Designing a nanobody against V/A-type ATPase subunit F

A tyrosine in a short loop, between a strand and a helix crowded with charged side chains, is the landmark of this site on subunit F of the V/A-type H+/Na+-transporting ATPase from Bacillota.

Target sequence: MAHKIGVIGDKYSVMPFKLFGFDVRYGMSARQIRDSIEQMADNDYGVIFITEQASEQVTETIDRYKSKMKPAIILIPSHDGTKGIGKKAVQENVEKAIGQNIL

Starting nanobody: DVQLVESGGGLVQAGGSLRLSCAASGFTFRDSSTYWGRQAPGKGREWVSDISPRRGTTYYASSVKGRFTISRDNAKNTLYLQMNNLKPEDTALYYCVKDFLYDGEWEPDVWGQGTQVTVSS

Folding the sequences together gives this model.
Amino acid sequence: MAHKIGVIGDKYSVMPFKLFGFDVRYGMSARQIRDSIEQMADNDYGVIFITEQASEQVTETIDRYKSKMKPAIILIPSHDGTKGIGKKAVQENVEKAIGQNIL
Amino acid sequence: DVQLVESGGGLVQAGGSLRLSCAASGFTFRDSSTYWGRQAPGKGREWVSDISPRRGTTYYASSVKGRFTISRDNAKNTLYLQMNNLKPEDTALYYCVKDFLYDGEWEPDVWGQGTQVTVSS
């Protein structure tokens, strides 16, 4: 059974994922982003994509899930570029996640 | 109708304690993120504390950590804030807040009217 996939970030960066049927959340405050991650974790999401800009507001929350099997939290670039967080790793993870032949 | 009604405020001397309550109705409280904020006279709104609805993980602003304790009672649809060792800087209108998610967007918060806390020196 396929696991649910979430996408968190600003509307402009993550709206394309919604058009392909992903479950997106447009969270701008640290509290909204944290709540989205925790709600998805509580609802058995396998993967959460989060924009680099959003992730910088919730590093403690993201660190908490690094030792857990799910959800896997994967950073993606925001529409305004990358802020120095592992660009190669982000690109590889996006390519793996989009392997559903959506593009 | 979503409603949030705060109570428990009042006048207290520095070093004292108060317990605030927020009675919630019109939504599924146990599945919702509801949090405490405050607004001091002439200042902007400040987030104070929240608690995750299912895991019970608590979060605090640095200015209140170690002095305030948030809790929730899902059977009573009530959010609590125990405030200890109160300082004059804690003087504010305290309100509880609920965000809601609509079509992938967090929509405007539903706010209670607030309960006034005044801490005299």

Numbering runs sequentially along each chain and follows no antibody scheme. That tyrosine is target Y26, and the helix after it carries R31, R34, D35, E38 and D42. Nothing here is measured in a lab: the structures are predicted, and each effect is judged from the computed interface. Every step makes its substitutions in the current lead, the best binder so far.

1. What does D99T, in the binder's CDR3, do? Result: it is predicted to boost binding. The starting nanobody cannot be placed on the target with confidence, whereas this variant can, with T99 just grazing target R31 and D35. So light a contact suggests that the benefit lies in removing a negative charge near target D35. The variant becomes the current lead.

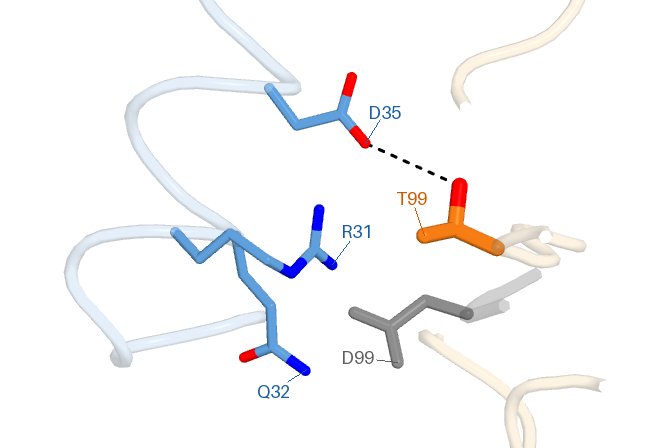
D99T beside target R31, Q32 and D35, with the old side chain gray, the new one orange and target residues blue. In every panel, a dashed line is a polar contact in that particular model; the text counts only contacts that most of the models share.

2. How do T34S in CDR1 and T57D in CDR2 fare together? Result: predicted binding is reduced. Binder T57 rests against target E38 and R64, while D57 brings a negative charge close to E38. Binder R54 and R55 also lose backbone hydrogen bonds to target D42. Binder position 34 makes no lasting contact in either form, so repulsion is the likelier cause, though it is not isolated.

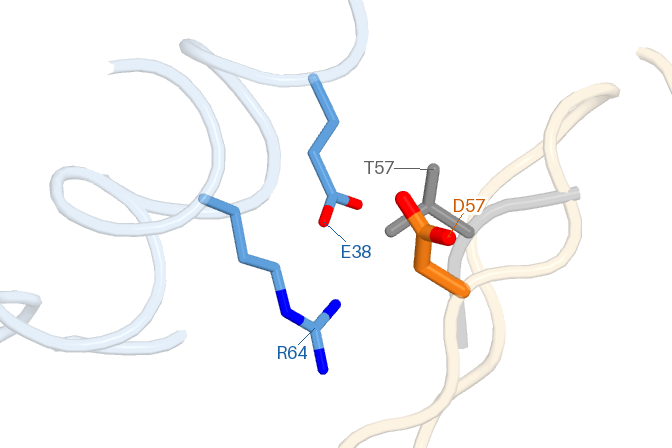
T57D with target E38 and R64.

3. What if position 57 turns hydrophobic, with T57I alongside F100V in CDR3? Result: the calculation favors the pair. I57 lies against target R64 and gives up threonine's contact with E38, which binder S52 now touches. Binder E105 gains packing on target G27 and a hydrogen bond to Q32. Neither F100 nor V100 steadily touches the target, but an indirect effect on CDR3 is possible. Both substitutions are carried forward.

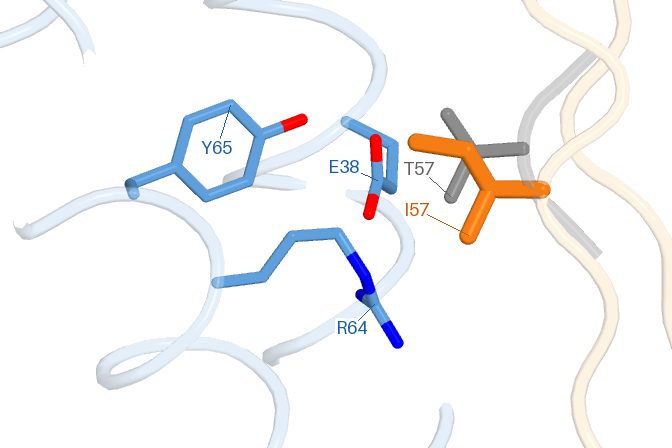
T57I with target E38, R64 and Y65.

4. Does R55K, exchanging one basic CDR2 residue for another, matter? Result: predicted binding is essentially unchanged. Lysine keeps the salt bridge to target D42 but loses arginine's packing on A41 and the hydrogen bond to its backbone. Elsewhere, binder D103 gains a salt bridge to target K18. Positive charge may be the main requirement at 55, and the current lead keeps its arginine.

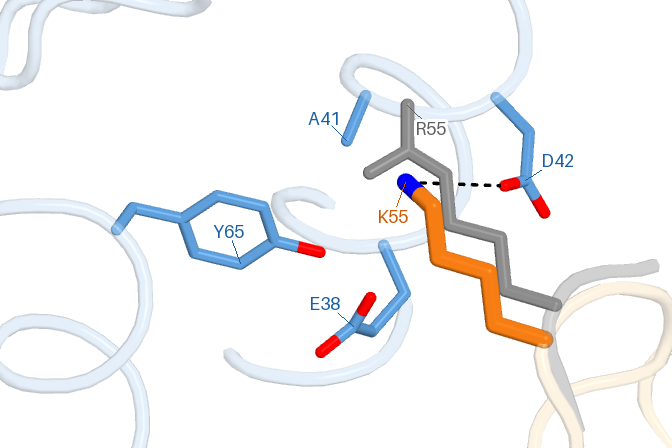
R55K with target E38, A41, D42 and Y65.

5. What follows from replacing two binder tyrosines, with Y35F in CDR1 and Y59T in CDR2? Result: a predicted loss. F35 packs against target R31 as Y35 does. Y59, however, lies across target R34, E38 and R64 and hydrogen-bonds to E38 and R64, whereas the short T59 only brushes R34. That probably accounts for the loss, although neither substitution is tried alone.

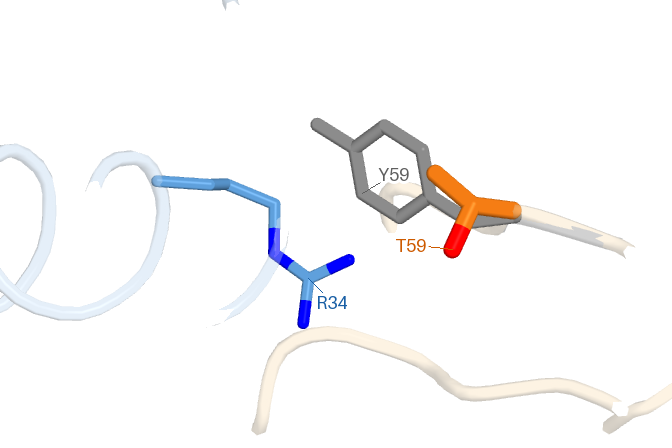
Y59T near target R34, with the earlier binder overlaid on the variant's pose.

6. How does the site receive Y35L combined with S52E in CDR2? Result: the pair is strongly disfavored by the calculation. L35 touches target M28 in place of R31. E52 trades serine's contact with target E38 for packing on R31 and a salt bridge to R34. These contacts belong to a different pose, so the attractive new bridge cannot be read as an addition to the existing interface.

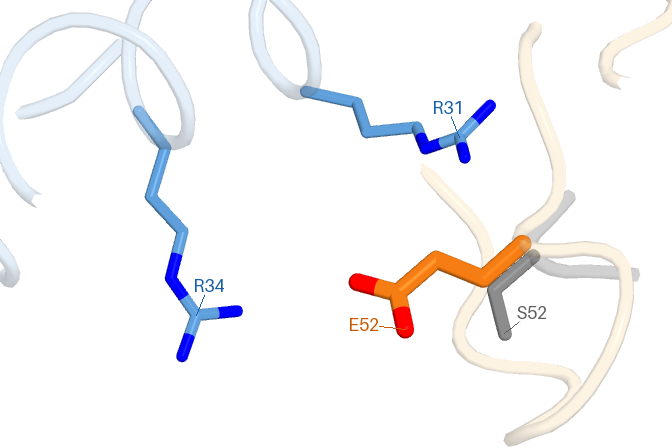
S52E with target R31 and R34, the earlier binder overlaid on the variant's pose.

7. What about Y59N in CDR2 with G104D in CDR3? Result: predicted binding is improved. D104 preserves glycine's backbone-to-backbone hydrogen bond with target Y26, and adds a salt bridge to K18 and packing against V24 and Y26. N59 gives up tyrosine's hydrogen bonds and only skims target A30, R31 and R34. Meanwhile, binder D50 settles against target R31, and binder S52 meets target R34 and hydrogen-bonds to E38. The new charge pair is a plausible source of the gain, though this step cannot separate the substitutions. Both join the current lead.

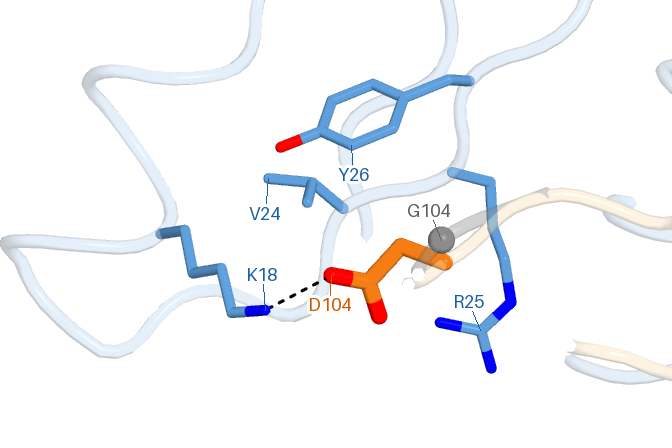
G104D with target K18, V24, R25 and Y26.

8. What happens when I57R puts a long, positive side chain in CDR2? Result: a large predicted loss. I57 nestles against target R34, T61 and R64, and its backbone hydrogen-bonds to R34. R57 instead lies along target E38, R64 and Y65, with a salt bridge to D42 and a hydrogen bond to Y65. The pose shifts, and binder D50 and S52 lose contacts with the helix. Arginine seems to find partners at its neighbours' expense.

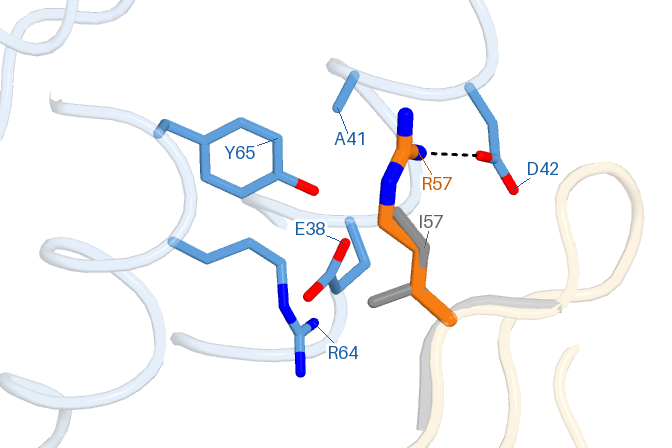
I57R with target E38, A41, D42, R64 and Y65, the earlier binder overlaid on the variant's pose.

9. How much does D104S, from acidic to neutral and polar, change? Result: it is predicted to diminish binding sharply. Serine retains the contacts with target V24 and Y26 and even adds a hydrogen bond to the V24 backbone, but the salt bridge to K18 gives way to a hydrogen bond and packing. Binder D103 takes over the bridge, while binder E105 and W106 lose packing on target G27 and S36, respectively. An acid at 104 may help seat the whole loop.

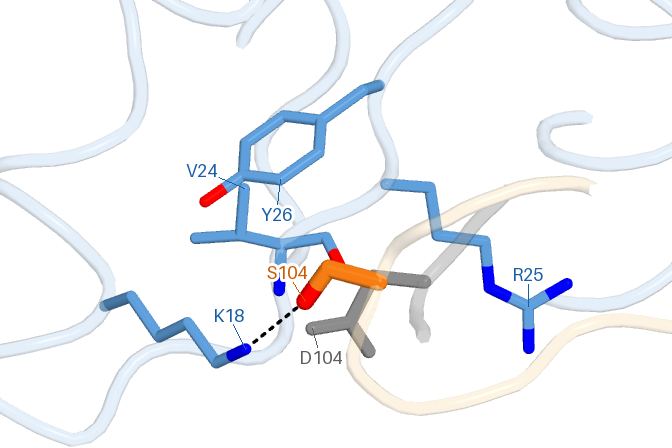
D104S with target K18, V24, R25 and Y26.

10. What is the effect of E105D, which shortens a CDR3 acid by one carbon? Result: predicted binding is greatly reduced. E105 lies against target Y26 and G27 and hydrogen-bonds to Q32, but with D105 no reliable pose emerges. Since the charge is the same, glutamate's reach is probably what matters.

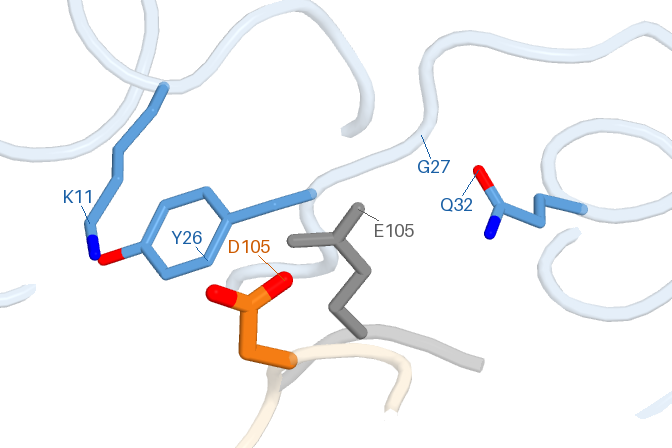
E105D with target K11, Y26, G27 and Q32.

11. Where do S52R in CDR2 and W106Y in CDR3 take the design? Result: the calculation heavily disfavors them, and the binder's placement becomes uncertain. In the current lead, S52 fits by target R34 and E38, while W106 spreads over target Q32, D35, S36 and Q39, hydrogen-bonding to S36 and, through its backbone, to Q32. Arginine may crowd and repel R34, and tyrosine may cover too little of the helix. Either could be responsible.

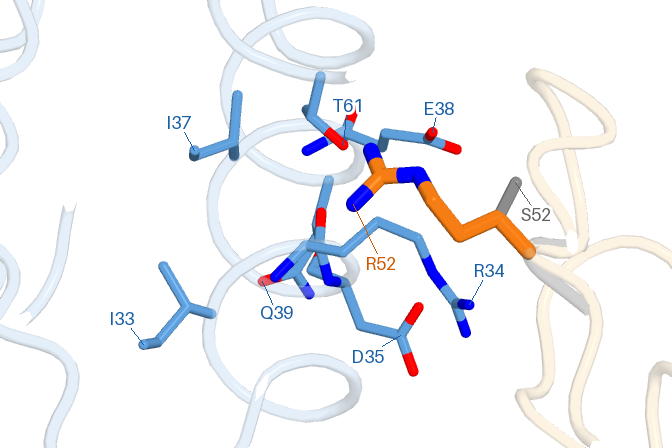
S52R near target R34, D35, E38 and T61, the variant overlaid on the earlier design's pose.

12. How do S52N and I57V, both in CDR2, compare with the current lead? Result: a large loss is predicted. N52 hydrogen-bonds to target D42, replacing serine's contacts with R34 and E38. V57 still touches target R64 but lets go of R34 and T61. Binder D50 also loses its packing on target R31. The fit around target R34 appears sensitive to side-chain size, though each substitution's share is unknown.

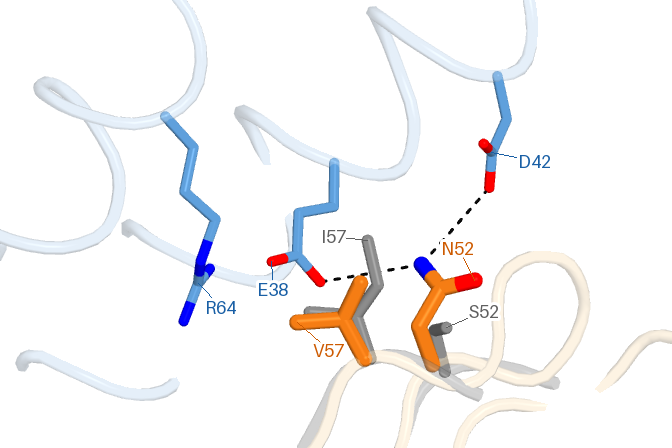
I57V and S52N with target E38, D42 and R64, the earlier binder overlaid on the variant's pose.

13. What if I57T and D104G restore two starting residues? Result: predicted binding is reduced. T57 stays on target R34 and hydrogen-bonds to E38 and R64, but lacks isoleucine's packing on T61 and R64. G104 keeps only the backbone bond with target Y26, and binder D103 again pairs with target K18. Lost packing and the lost D104 bridge may both contribute. The contacts do not explain why this costs less than D104S alone.

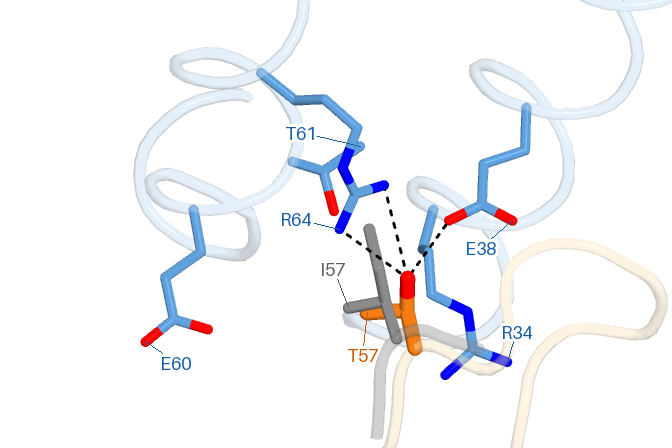
I57T with target R34, E38, E60, T61 and R64.

14. What do two glutamates in CDR2, D50E and N59E, bring? Result: they are predicted to diminish binding. E50 keeps aspartate's salt bridge to target R34, but loses the packing on R31 and approaches the acidic D35. Where N59 hardly makes contact, E59 leans on target R34 and forms a salt bridge to R64, yet also sits near target E60. Binder S52 loses its hold on target R34 and E38. On this mixed surface, repulsion plausibly offsets the added attraction.

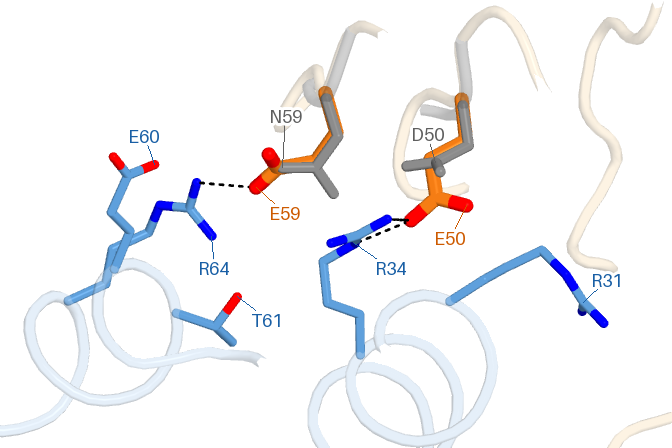
N59E and D50E with target R31, R34, E60, T61 and R64, the earlier binder overlaid on the variant's pose.

15. Does R54K in CDR2 make a difference? Result: the calculation shows no clear preference. R54 only grazes target D42, while K54 forms a salt bridge with it. Binder R55 already pairs with that acid, which may be why another partner adds little. The current lead retains R54.

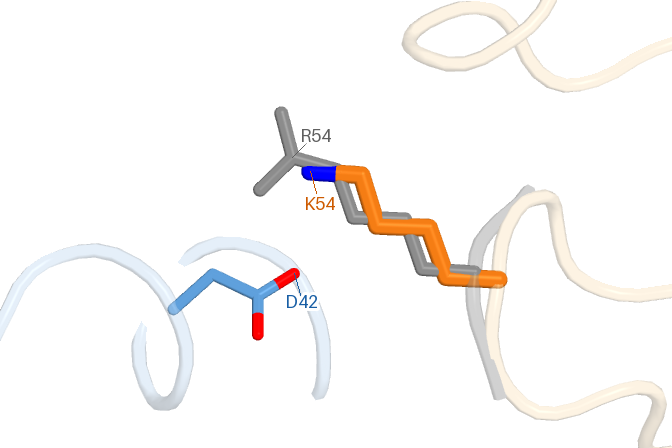
R54K with target D42.

16. What comes of Y35I in CDR1 together with I51N in CDR2? Result: predicted binding falls steeply, and the variant has no dependable pose. In the current lead, Y35 rests on target R31 and I51 scarcely reaches target R34. Losing the ring may matter, as may making position 51 polar, since it usually points into the nanobody's own core.

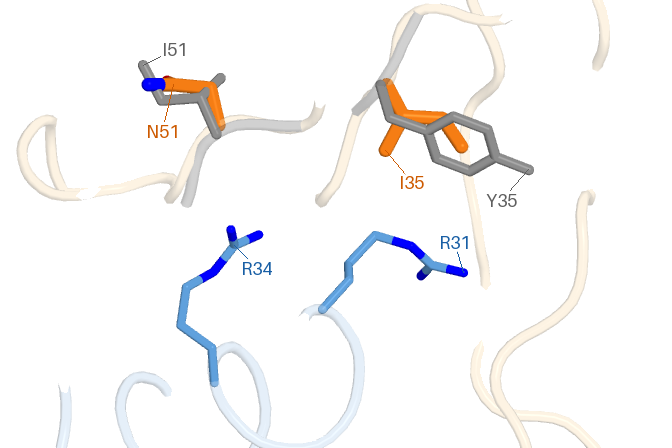
Y35I and I51N with target R31 and R34, the variant overlaid on the earlier design's pose.

17. And Y35Q on its own? Result: it is strongly disfavored by the calculation. Glutamine hydrogen-bonds to target R31 where tyrosine packs against it, and binder E105 loses its packing on target G27. This step isolates position 35, and suggests that a broad aromatic face suits the arginine better than a flexible polar partner does.

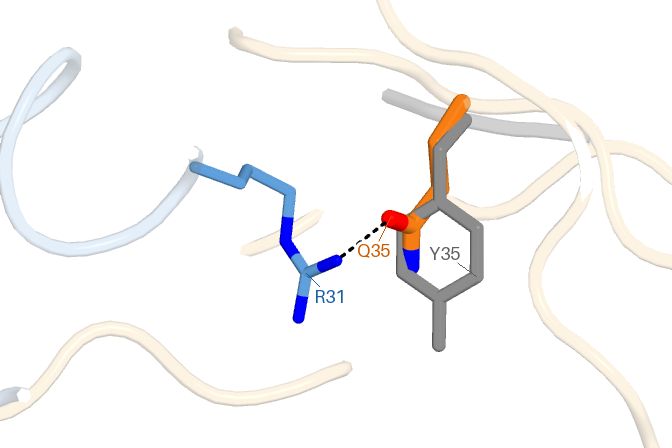
Y35Q with target R31.

18. How does Y35T fare with the charge reversal R55D? Result: a large predicted loss, with no trustworthy placement of the binder. The Y35 ring against target R31 is gone. So is R55, which in the current lead lies along target E38 and R64, forms a salt bridge to D42 and hydrogen-bonds to Y65. An aspartate there would probably be repelled by target E38 and D42, but either substitution could do the damage.

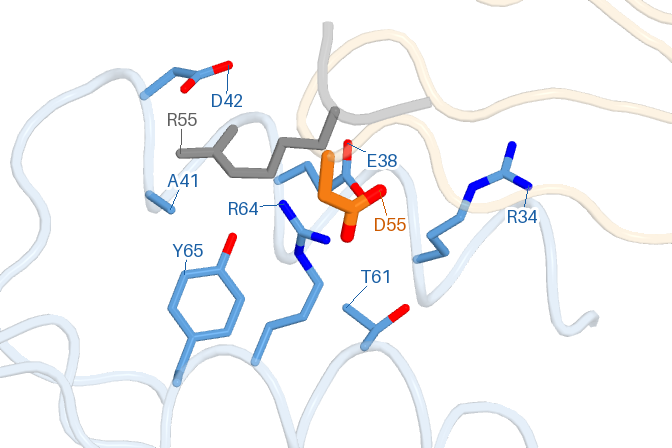
R55D near target E38, D42, R64 and Y65, the variant overlaid on the earlier design's pose.

The best design overall comes from step 7 and carries T57I, Y59N, D99T, F100V and G104D. Its predicted binding is greatly improved over the start, and its interface is modelled with confidence.

Final nanobody: DVQLVESGGGLVQAGGSLRLSCAASGFTFRDSSTYWGRQAPGKGREWVSDISPRRGITNYASSVKGRFTISRDNAKNTLYLQMNNLKPEDTALYYCVKTVLYDDEWEPDVWGQGTQVTVSS

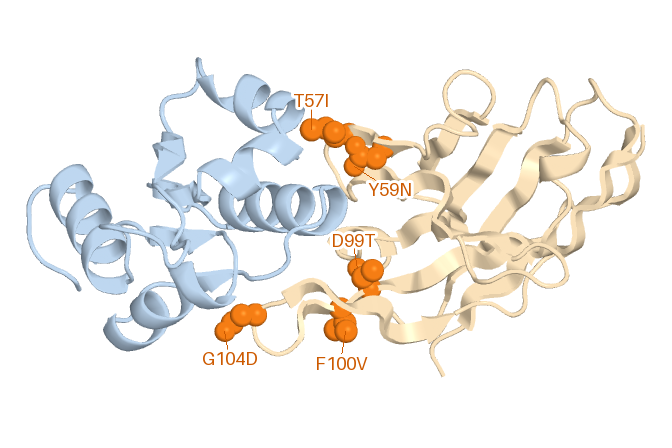
The final complex, with the target pale blue, the binder pale orange and side chains that differ from the start as orange spheres.

What does this target want from a binder? In CDR3, the predictions favor aspartate at 104 to pair with target K18, glutamate at 105 to reach target Q32, and threonine over aspartate at 99, near target D35. They also support keeping tryptophan at 106 across the helix, although it is only replaced alongside another substitution.

In CDR1, they favor an aromatic ring at 35 against target R31. In CDR2, where much of the evidence comes from paired substitutions, the preferred set is aspartate at 50 for target R34, a small serine at 52 for target E38, a positive residue at 55 for target D42, and isoleucine at 57 against target R34, T61 and R64. Arginine and lysine serve about equally at binder positions 54 and 55.

The predictions disfavor shortening binder E105, removing the ring at 35, enlarging the residue at 52, and adding acids beside target D35, E38, D42 or E60. Nor do they reward a new salt bridge that comes with a displaced pose or the loss of neighbouring contacts.